User: The target is a DUF3486 family protein from Pseudomonas.

Target sequence: MGKKSTIDTLPEGLRAELLSNYRTHPAWTINDHTDWLSDKGFEISRSAVHRYLTTRSSIPLTPEQQMFAEQVRLSCLEVAASVYKGEDPEGLMLVAERLLSWVRTLD

Starting minibinder: SFKMMKLMRLSMKFRKEFKKSLKKAIKDFREKKKKKKKKKEDEEEEEEELLFFLARFLRRQYRNFRRKMNRLLEKLEKQ

Predicted starting complex, target first:
Amino acid sequence: MGKKSTIDTLPEGLRAELLSNYRTHPAWTINDHTDWLSDKGFEISRSAVHRYLTTRSSIPLTPEQQMFAEQVRLSCLEVAASVYKGEDPEGLMLVAERLLSWVRTLD
Amino acid sequence: SFKMMKLMRLSMKFRKEFKKSLKKAIKDFREKKKKKKKKKEDEEEEEEELLFFLARFLRRQYRNFRRKMNRLLEKLEKQ
Repeated sequence: MGKKSTIDTLPEGLRAELLSNYRTHPAWTINDHTDWLSDKGFEISRSAVHRYLTTRSSIPLTPEQQMFAEQVRLSCLEVAASVYKGEDPEGLMLVAERLLSWVRTLD
Repeated sequence: SFKMMKLMRLSMKFRKEFKKSLKKAIKDFREKKKKKKKKKEDEEEEEEELLFFLARFLRRQYRNFRRKMNRLLEKLEKQ
């Protein structure tokens, strides 16, 4: 009996967090995700992580998850608008995107 | 649907309270910094500090909102 993917042995909450990291950290490489698991005490091969993330990342958001995501984006825009002193929309959006990136590290 | 209507009401309440909390947080941050600093070069550094502070504020607000949302959804599933 060959060994199944070690990702299937991860706690369900950790698997959900791994998927959340993939969606919220688009600049992370697969090695970054693998290192994150190693820091949690789980040694999973790069290829297993890559397969899991690429096959599961297309799961559509539930309406509840989409509502939450929209609220986060609105709040980031509101914060950016409250502190941005320029009048160009491109600069405002850069501030909002910086905020969004930081907020998403919690997911 | 009934579930989504309840979630929208929670979101509207969160939005109203968030606006109040944001104004207060910015005011309190700037008040504290005015007592400590006075130089022009510090203004750019202060703006970066404000953004970092507000990012942490946002994280806290949405952690609390996510918790309230999950609790509401759990309650509705038991009915």

All structures and binding effects here are computed, and would need confirming by experiment.

The first round makes p.Arg15His in the binder's first helix, with p.Phe52Leu and p.Leu58Gln in its second. What happens?

Model: They are expected to reduce affinity sharply, and no reliable complex emerges. Arg15 had hydrogen-bonded to the target's Gln71 and Ser75 and paired with Glu78, while Phe52 only grazed target Trp102. Leu58 lay against target Ser75, Val79, Leu99 and Val103, a mostly greasy patch that probably suits glutamine poorly, though no replacement is isolated.

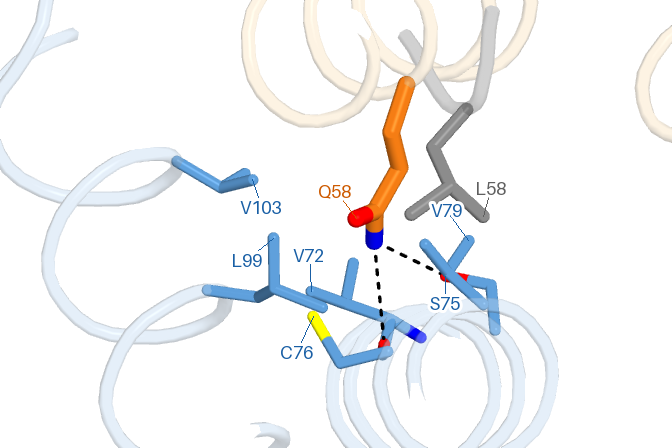
Binder p.Leu58Gln near target Ser75, Val79, Leu99 and Val103, with the old side chain gray, the new one orange and target residues blue. In every panel, a dashed line is a polar contact in that particular model; only those that persist from model to model count as bonds in the text.

User: What about p.Leu7Met in the first helix, with p.Leu50Tyr and p.Leu51Ile in the second?

Model: Expected affinity falls steeply, again without a dependable pose. Leu7 rested on the target's Glu64 and Met67, Leu50 on its Val83, and Leu51 on its Leu99 and Trp102. A bulky tyrosine or a beta-branched isoleucine may fit these surfaces badly.

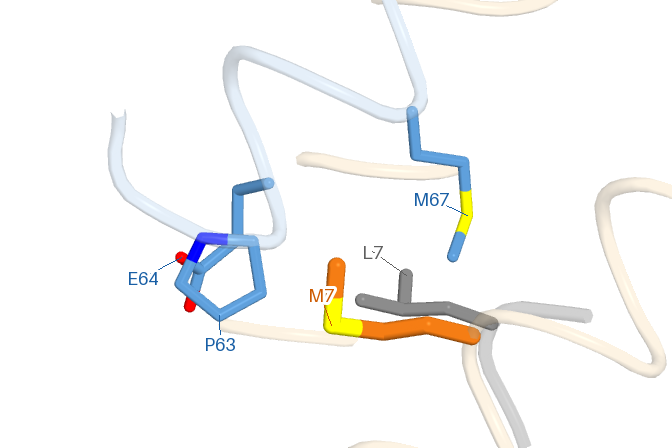
Binder p.Leu7Met beside target Pro63, Glu64 and Met67.

User: And p.Leu51Met alone?

Model: It is expected to reduce affinity. Methionine keeps target Leu99 and reaches Val95 but leaves Trp102. Losing leucine's fit against that aromatic ring may outweigh the contacts gained elsewhere.

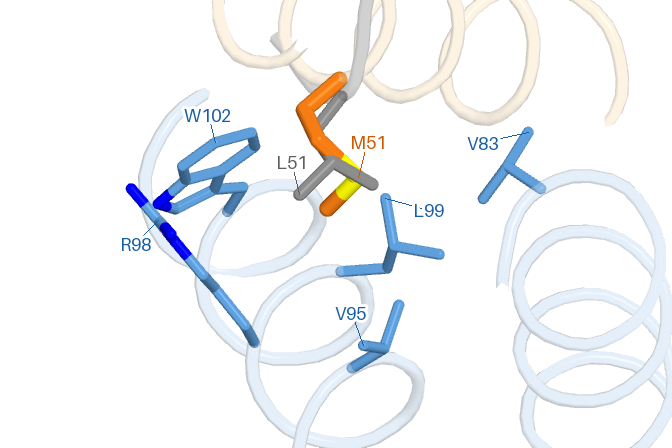
Binder p.Leu51Met among target Val95, Leu99 and Trp102.

User: Suppose p.Leu7Met comes with p.Glu48Ser and p.Arg59Lys, both in the second helix?

Model: The trio is expected to reduce affinity. Met7 keeps leucine's partners, and Lys59 trades arginine's packing against target Leu106 for a hydrogen bond to its backbone and contact with Asp107. Short, neutral Ser48 loses the salt bridge to target Arg98, a plausible cost.

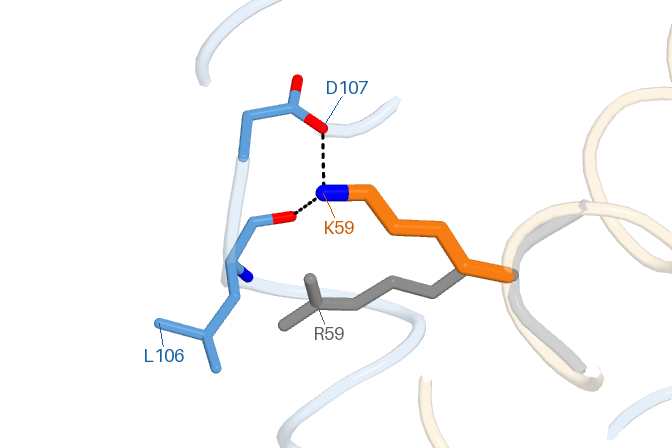
Binder p.Arg59Lys near target Leu106 and Asp107, with the old binder overlaid on the new pose.

User: How does p.Phe14Leu fare in the first helix?

Model: Lower affinity is expected. Phe14 only brushed the target's Gln71 and Ser75, and leucine makes no lasting contact. Binder Arg15 shifts its backbone hydrogen bond from target Gln71 to Leu74, and binder Arg66 leaves target Phe68, so the ring may help position other residues.

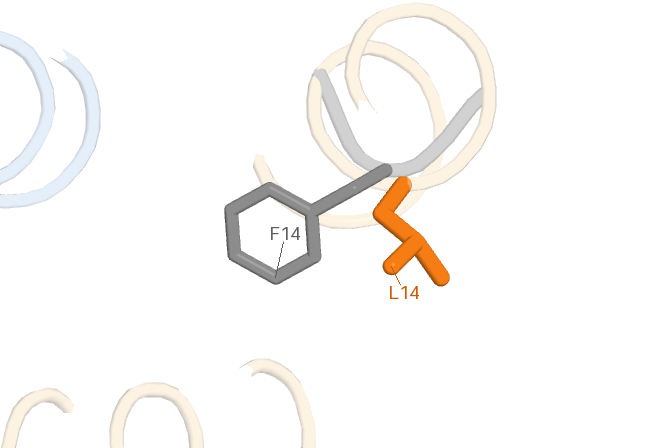
Binder p.Phe14Leu, with the old binder overlaid on the new pose and no target residue close enough to draw.

User: Next come p.Ser11Ala and p.Arg15Met in the first helix, and p.Leu54Phe in the second.

Model: These are expected to reduce affinity greatly, leaving the pose uncertain. Ser11 touched target Gln71, and Leu54 touched target Val79. Methionine cannot reproduce Arg15's polar bonds, and phenylalanine may crowd the valine; either could contribute.

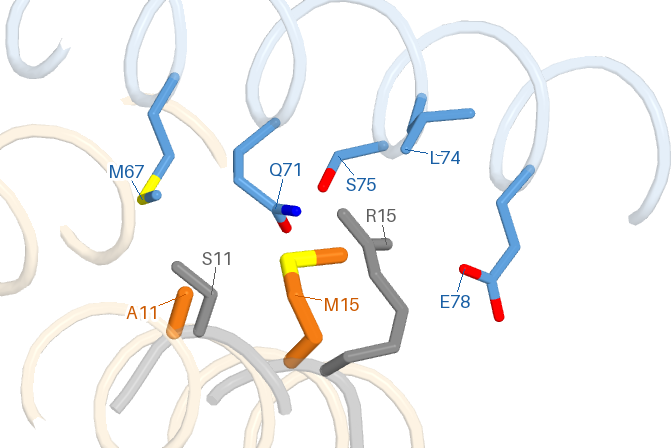
Binder p.Arg15Met and p.Ser11Ala near target Gln71, Ser75 and Glu78, with the variant overlaid on the earlier pose.

User: What does p.Phe52Lys do alone?

Model: Expected affinity is essentially unchanged, so the incumbent stays. Lysine loses the ring's glancing contact with target Trp102, which apparently contributes little.

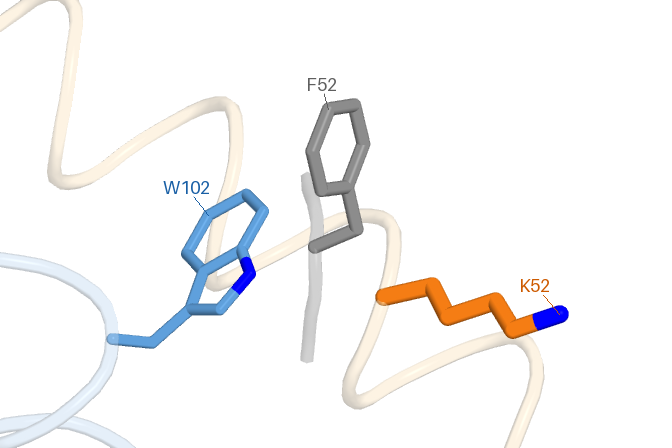
Binder p.Phe52Lys beside target Trp102.

User: And p.Arg15Lys with p.Phe65Gln, in the second helix?

Model: This pair is expected to reduce affinity. Lys15 merely skims target Gln71, losing arginine's hydrogen bonds and the Glu78 salt bridge despite having the same charge. Gln65 keeps target Phe68 but loses Gln71. Either loss could matter.

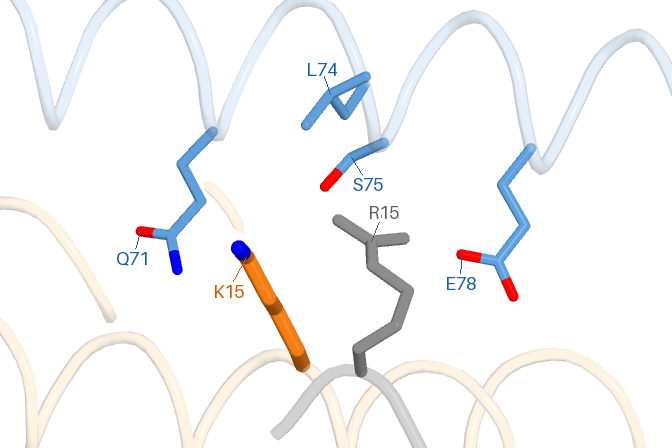
Binder p.Arg15Lys near target Gln71, Ser75 and Glu78.

User: What follows from p.Met4Arg and p.Phe18Tyr in the first helix, plus p.Leu54Met?

Model: A large drop in affinity is expected, with no trustworthy pose. Met4 lay against target Pro63, and Phe18 against target Ser75, Glu78 and Val79. Adding charge or a hydroxyl there, or reshaping Leu54's contact with Val79, could disturb close packing.

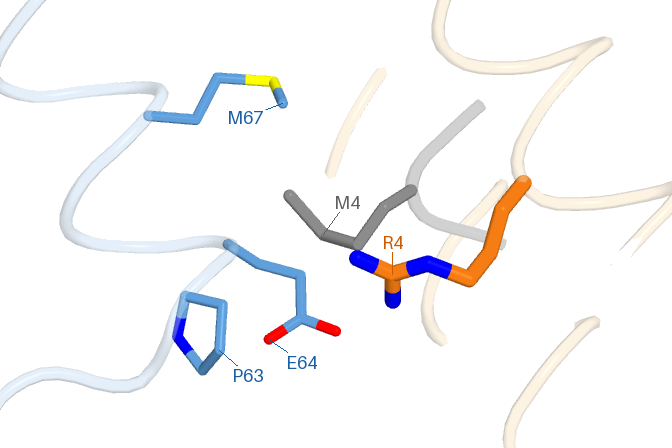
Binder p.Met4Arg near target Pro63, Glu64 and Met67, with the variant overlaid on the earlier pose.

User: How about p.Leu7Phe, p.Phe52Tyr and p.Arg59Lys?

Model: Together they are expected to reduce affinity. Each keeps its target partners, but binder Lys3 and Leu73 both lose target Glu64. Perhaps the larger Phe7, which also touches Glu64, displaces them.

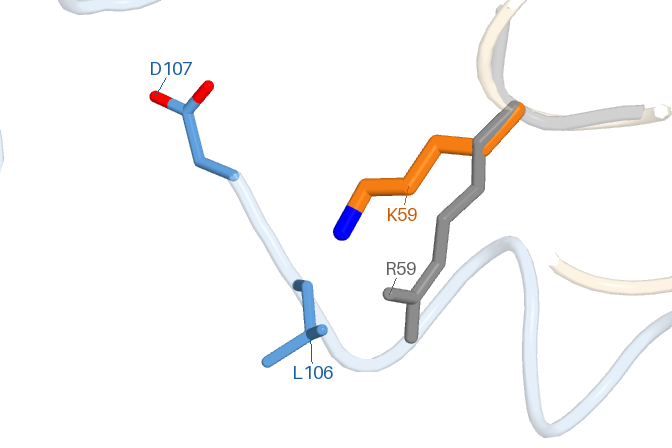
Binder p.Arg59Lys beside target Leu106 and Asp107, with the old binder overlaid on the new pose.

User: And p.Arg15Trp with p.Phe18Tyr?

Model: Much lower affinity is expected, and the complex cannot be placed reliably. Both replacements add bulk beside the target's Ser75 and Glu78, and tryptophan cannot form arginine's salt bridge. Their separate effects remain unknown.

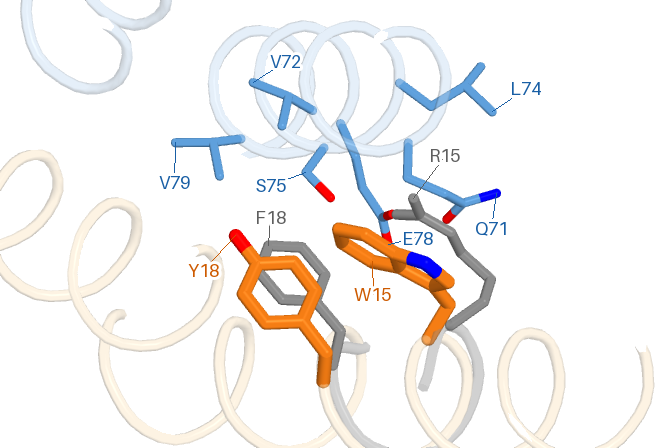
Binder p.Arg15Trp and p.Phe18Tyr near target Gln71, Ser75, Glu78 and Val79, with the variant overlaid on the earlier pose.

User: What about p.Glu47Phe in the second helix?

Model: It is expected to enhance affinity, and this design becomes the incumbent. Glutamate hardly reached target Val83, whereas phenylalanine settles against Val83 and Val95, and binder Leu51 also gains Val95. A nonpolar ring probably covers these valines better than a charged group can.

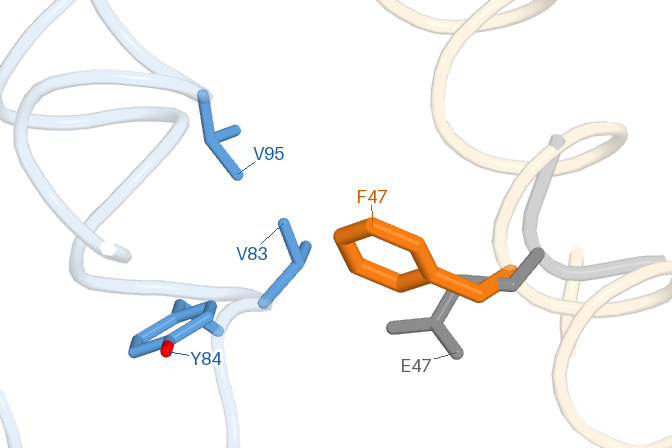
Binder p.Glu47Phe near target Val83, Tyr84 and Val95.

User: On that design, what do p.Leu7Val, p.Leu54Phe and, late in the second helix, p.Leu73Met do?

Model: They are expected to reduce affinity severely, with no credible pose. Leu7 and Leu73 both met target Glu64, and valine has less reach. Every round altering Leu54 has lost the pose, suggesting a tight fit against target Val79, although other replacements always accompanied it.

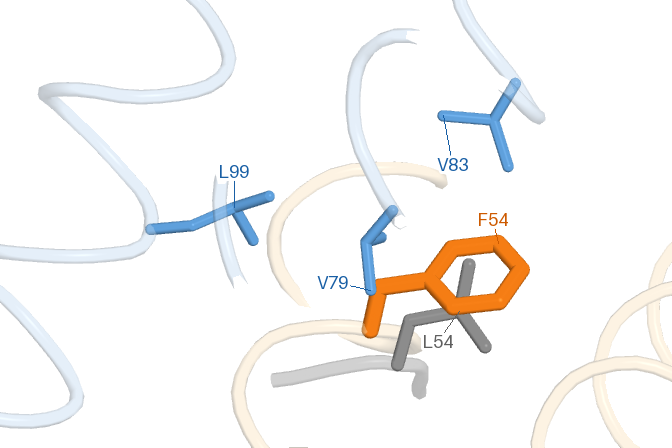
Binder p.Leu54Phe near target Val79, Val83 and Leu99.

User: And p.Met4Leu and p.Phe47Met, with p.Met69Ala in the second helix?

Model: Expected affinity drops substantially. Leu4 keeps target Pro63 and adds Glu64, but Met47 loses Val95 and scarcely meets Val83, while Ala69 gives up target Phe68. Binder Lys3 and Leu73 also leave Glu64. Thinner hydrophobic cover at both ends of the interface may explain it.

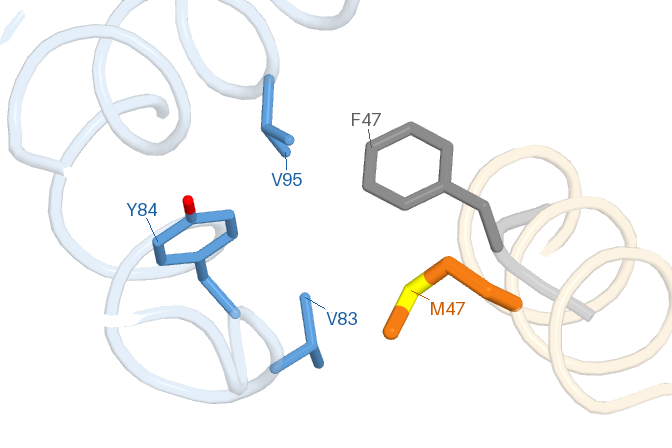
Binder p.Phe47Met near target Val83, Tyr84 and Val95.

User: What does p.Phe52Lys do now that Phe47 is present?

Model: No real change in affinity is expected, and it is not kept. Lysine now lies against target Trp102, but the position still seems peripheral.

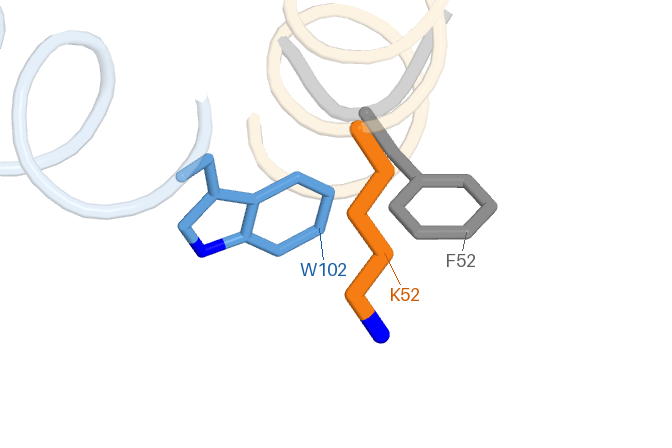
Binder p.Phe52Lys next to target Trp102.

User: How about p.Arg15Thr with p.Tyr62Phe, in the second helix?

Model: The pair is expected to enhance affinity and is carried forward. Thr15 hydrogen-bonds only to target Gln71, so the Glu78 salt bridge is dispensable here. Tyr62 had touched target Phe68 and hydrogen-bonded to Gln71, Val72 and Ser75. Phe62 drops those interactions, stays against Val72 and Ser75, and reaches Cys76 and Val103. Without its hydroxyl, the ring may sit better in this largely nonpolar pocket, though neither replacement is tested alone.

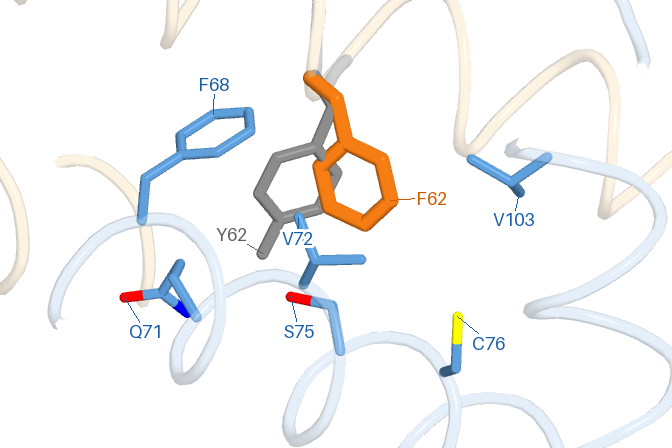
Binder p.Tyr62Phe among target Val72, Ser75, Cys76 and Val103, with the old binder overlaid on the new pose.

User: And p.Lys6Met with p.Lys32Arg, both in the first helix?

Model: Affinity is expected to stay about level, so the incumbent stands. Neither position engages the target steadily, before or after.

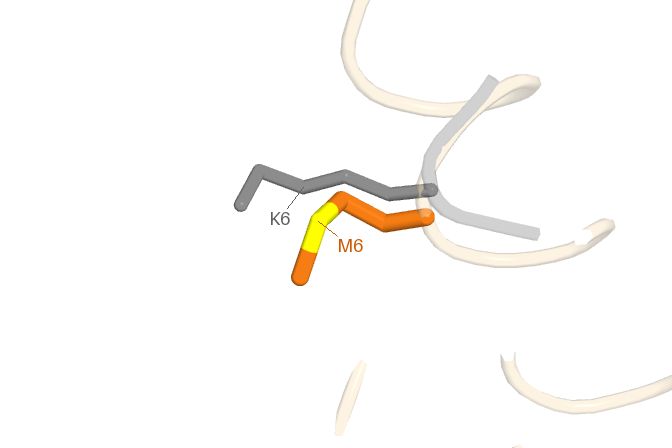
Binder p.Lys6Met, with no target residue close enough to draw.

User: What about p.Met8Arg in the first helix, with p.Thr15Arg and p.Phe65Leu?

Model: This set is expected to enhance affinity, giving a new incumbent. Arg15 regains target Ser75, Leu74 and the Glu78 salt bridge. Leu65 keeps phenylalanine's contacts with target Phe68 and Gln71, while Arg8 loosens methionine's contact with target Met67. The restored polar network is a plausible source of the gain, but it is not isolated.

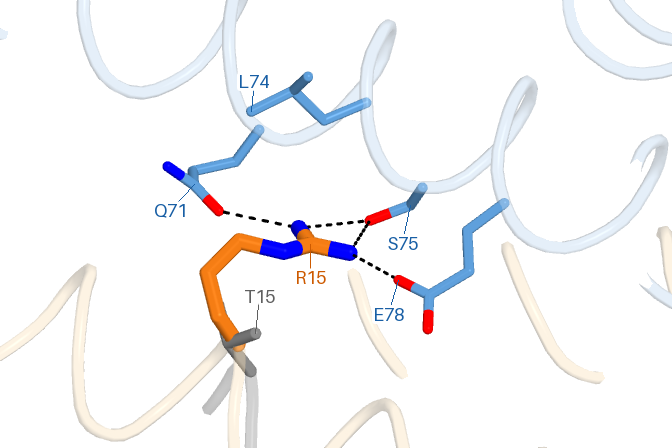
Binder p.Thr15Arg near target Gln71, Leu74, Ser75 and Glu78.

User: Which design comes out best, and what does this target want?

Model: The best is that last incumbent: SFKMMKLRRLSMKFRKEFKKSLKKAIKDFREKKKKKKKKKEDEEEEFEELLFFLARFLRRQFRNLRRKMNRLLEKLEKQ

It differs from the start by p.Met8Arg, p.Glu47Phe, p.Tyr62Phe and p.Phe65Leu, and is expected to have far higher affinity, with a confidently modelled interface.

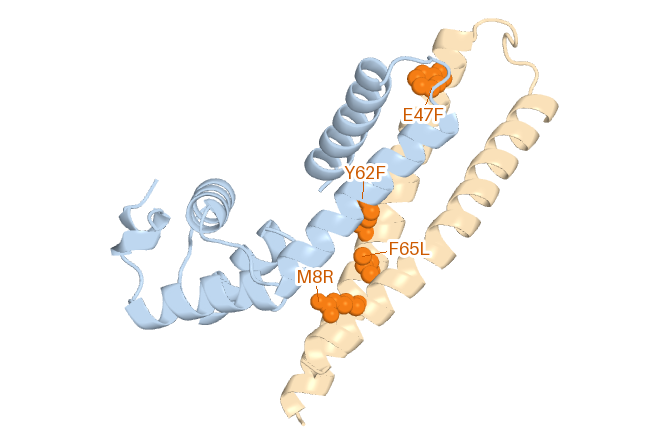
The final complex, with the target pale blue, the binder pale orange and side chains that differ from the start as orange spheres.

The predictions favor a hydrophobic face along the binder's second helix: Phe47 on target Val83 and Val95, Leu51 on Leu99 and Trp102, Leu54 and Leu58 around Val79, and Phe62 toward Cys76 and Val103. Binder Leu65 and Met69 cover target Phe68, while the first helix supplies Leu7, Phe14 and Phe18.

Around this core, they favor binder Arg15 beside target Gln71, Ser75 and Glu78, although threonine is tolerated alongside Phe62. Binder Lys3 and Glu48 complement the charges of target Glu64 and Arg98. Binder positions 6, 32 and 52 appear permissive.

The clearest replacements to avoid are methionine at binder position 51 and leucine at 14. Evidence from combined replacements also argues against a polar residue at 58, tyrosine at 18, alanine at 69, and reshaping Leu7 or Leu54.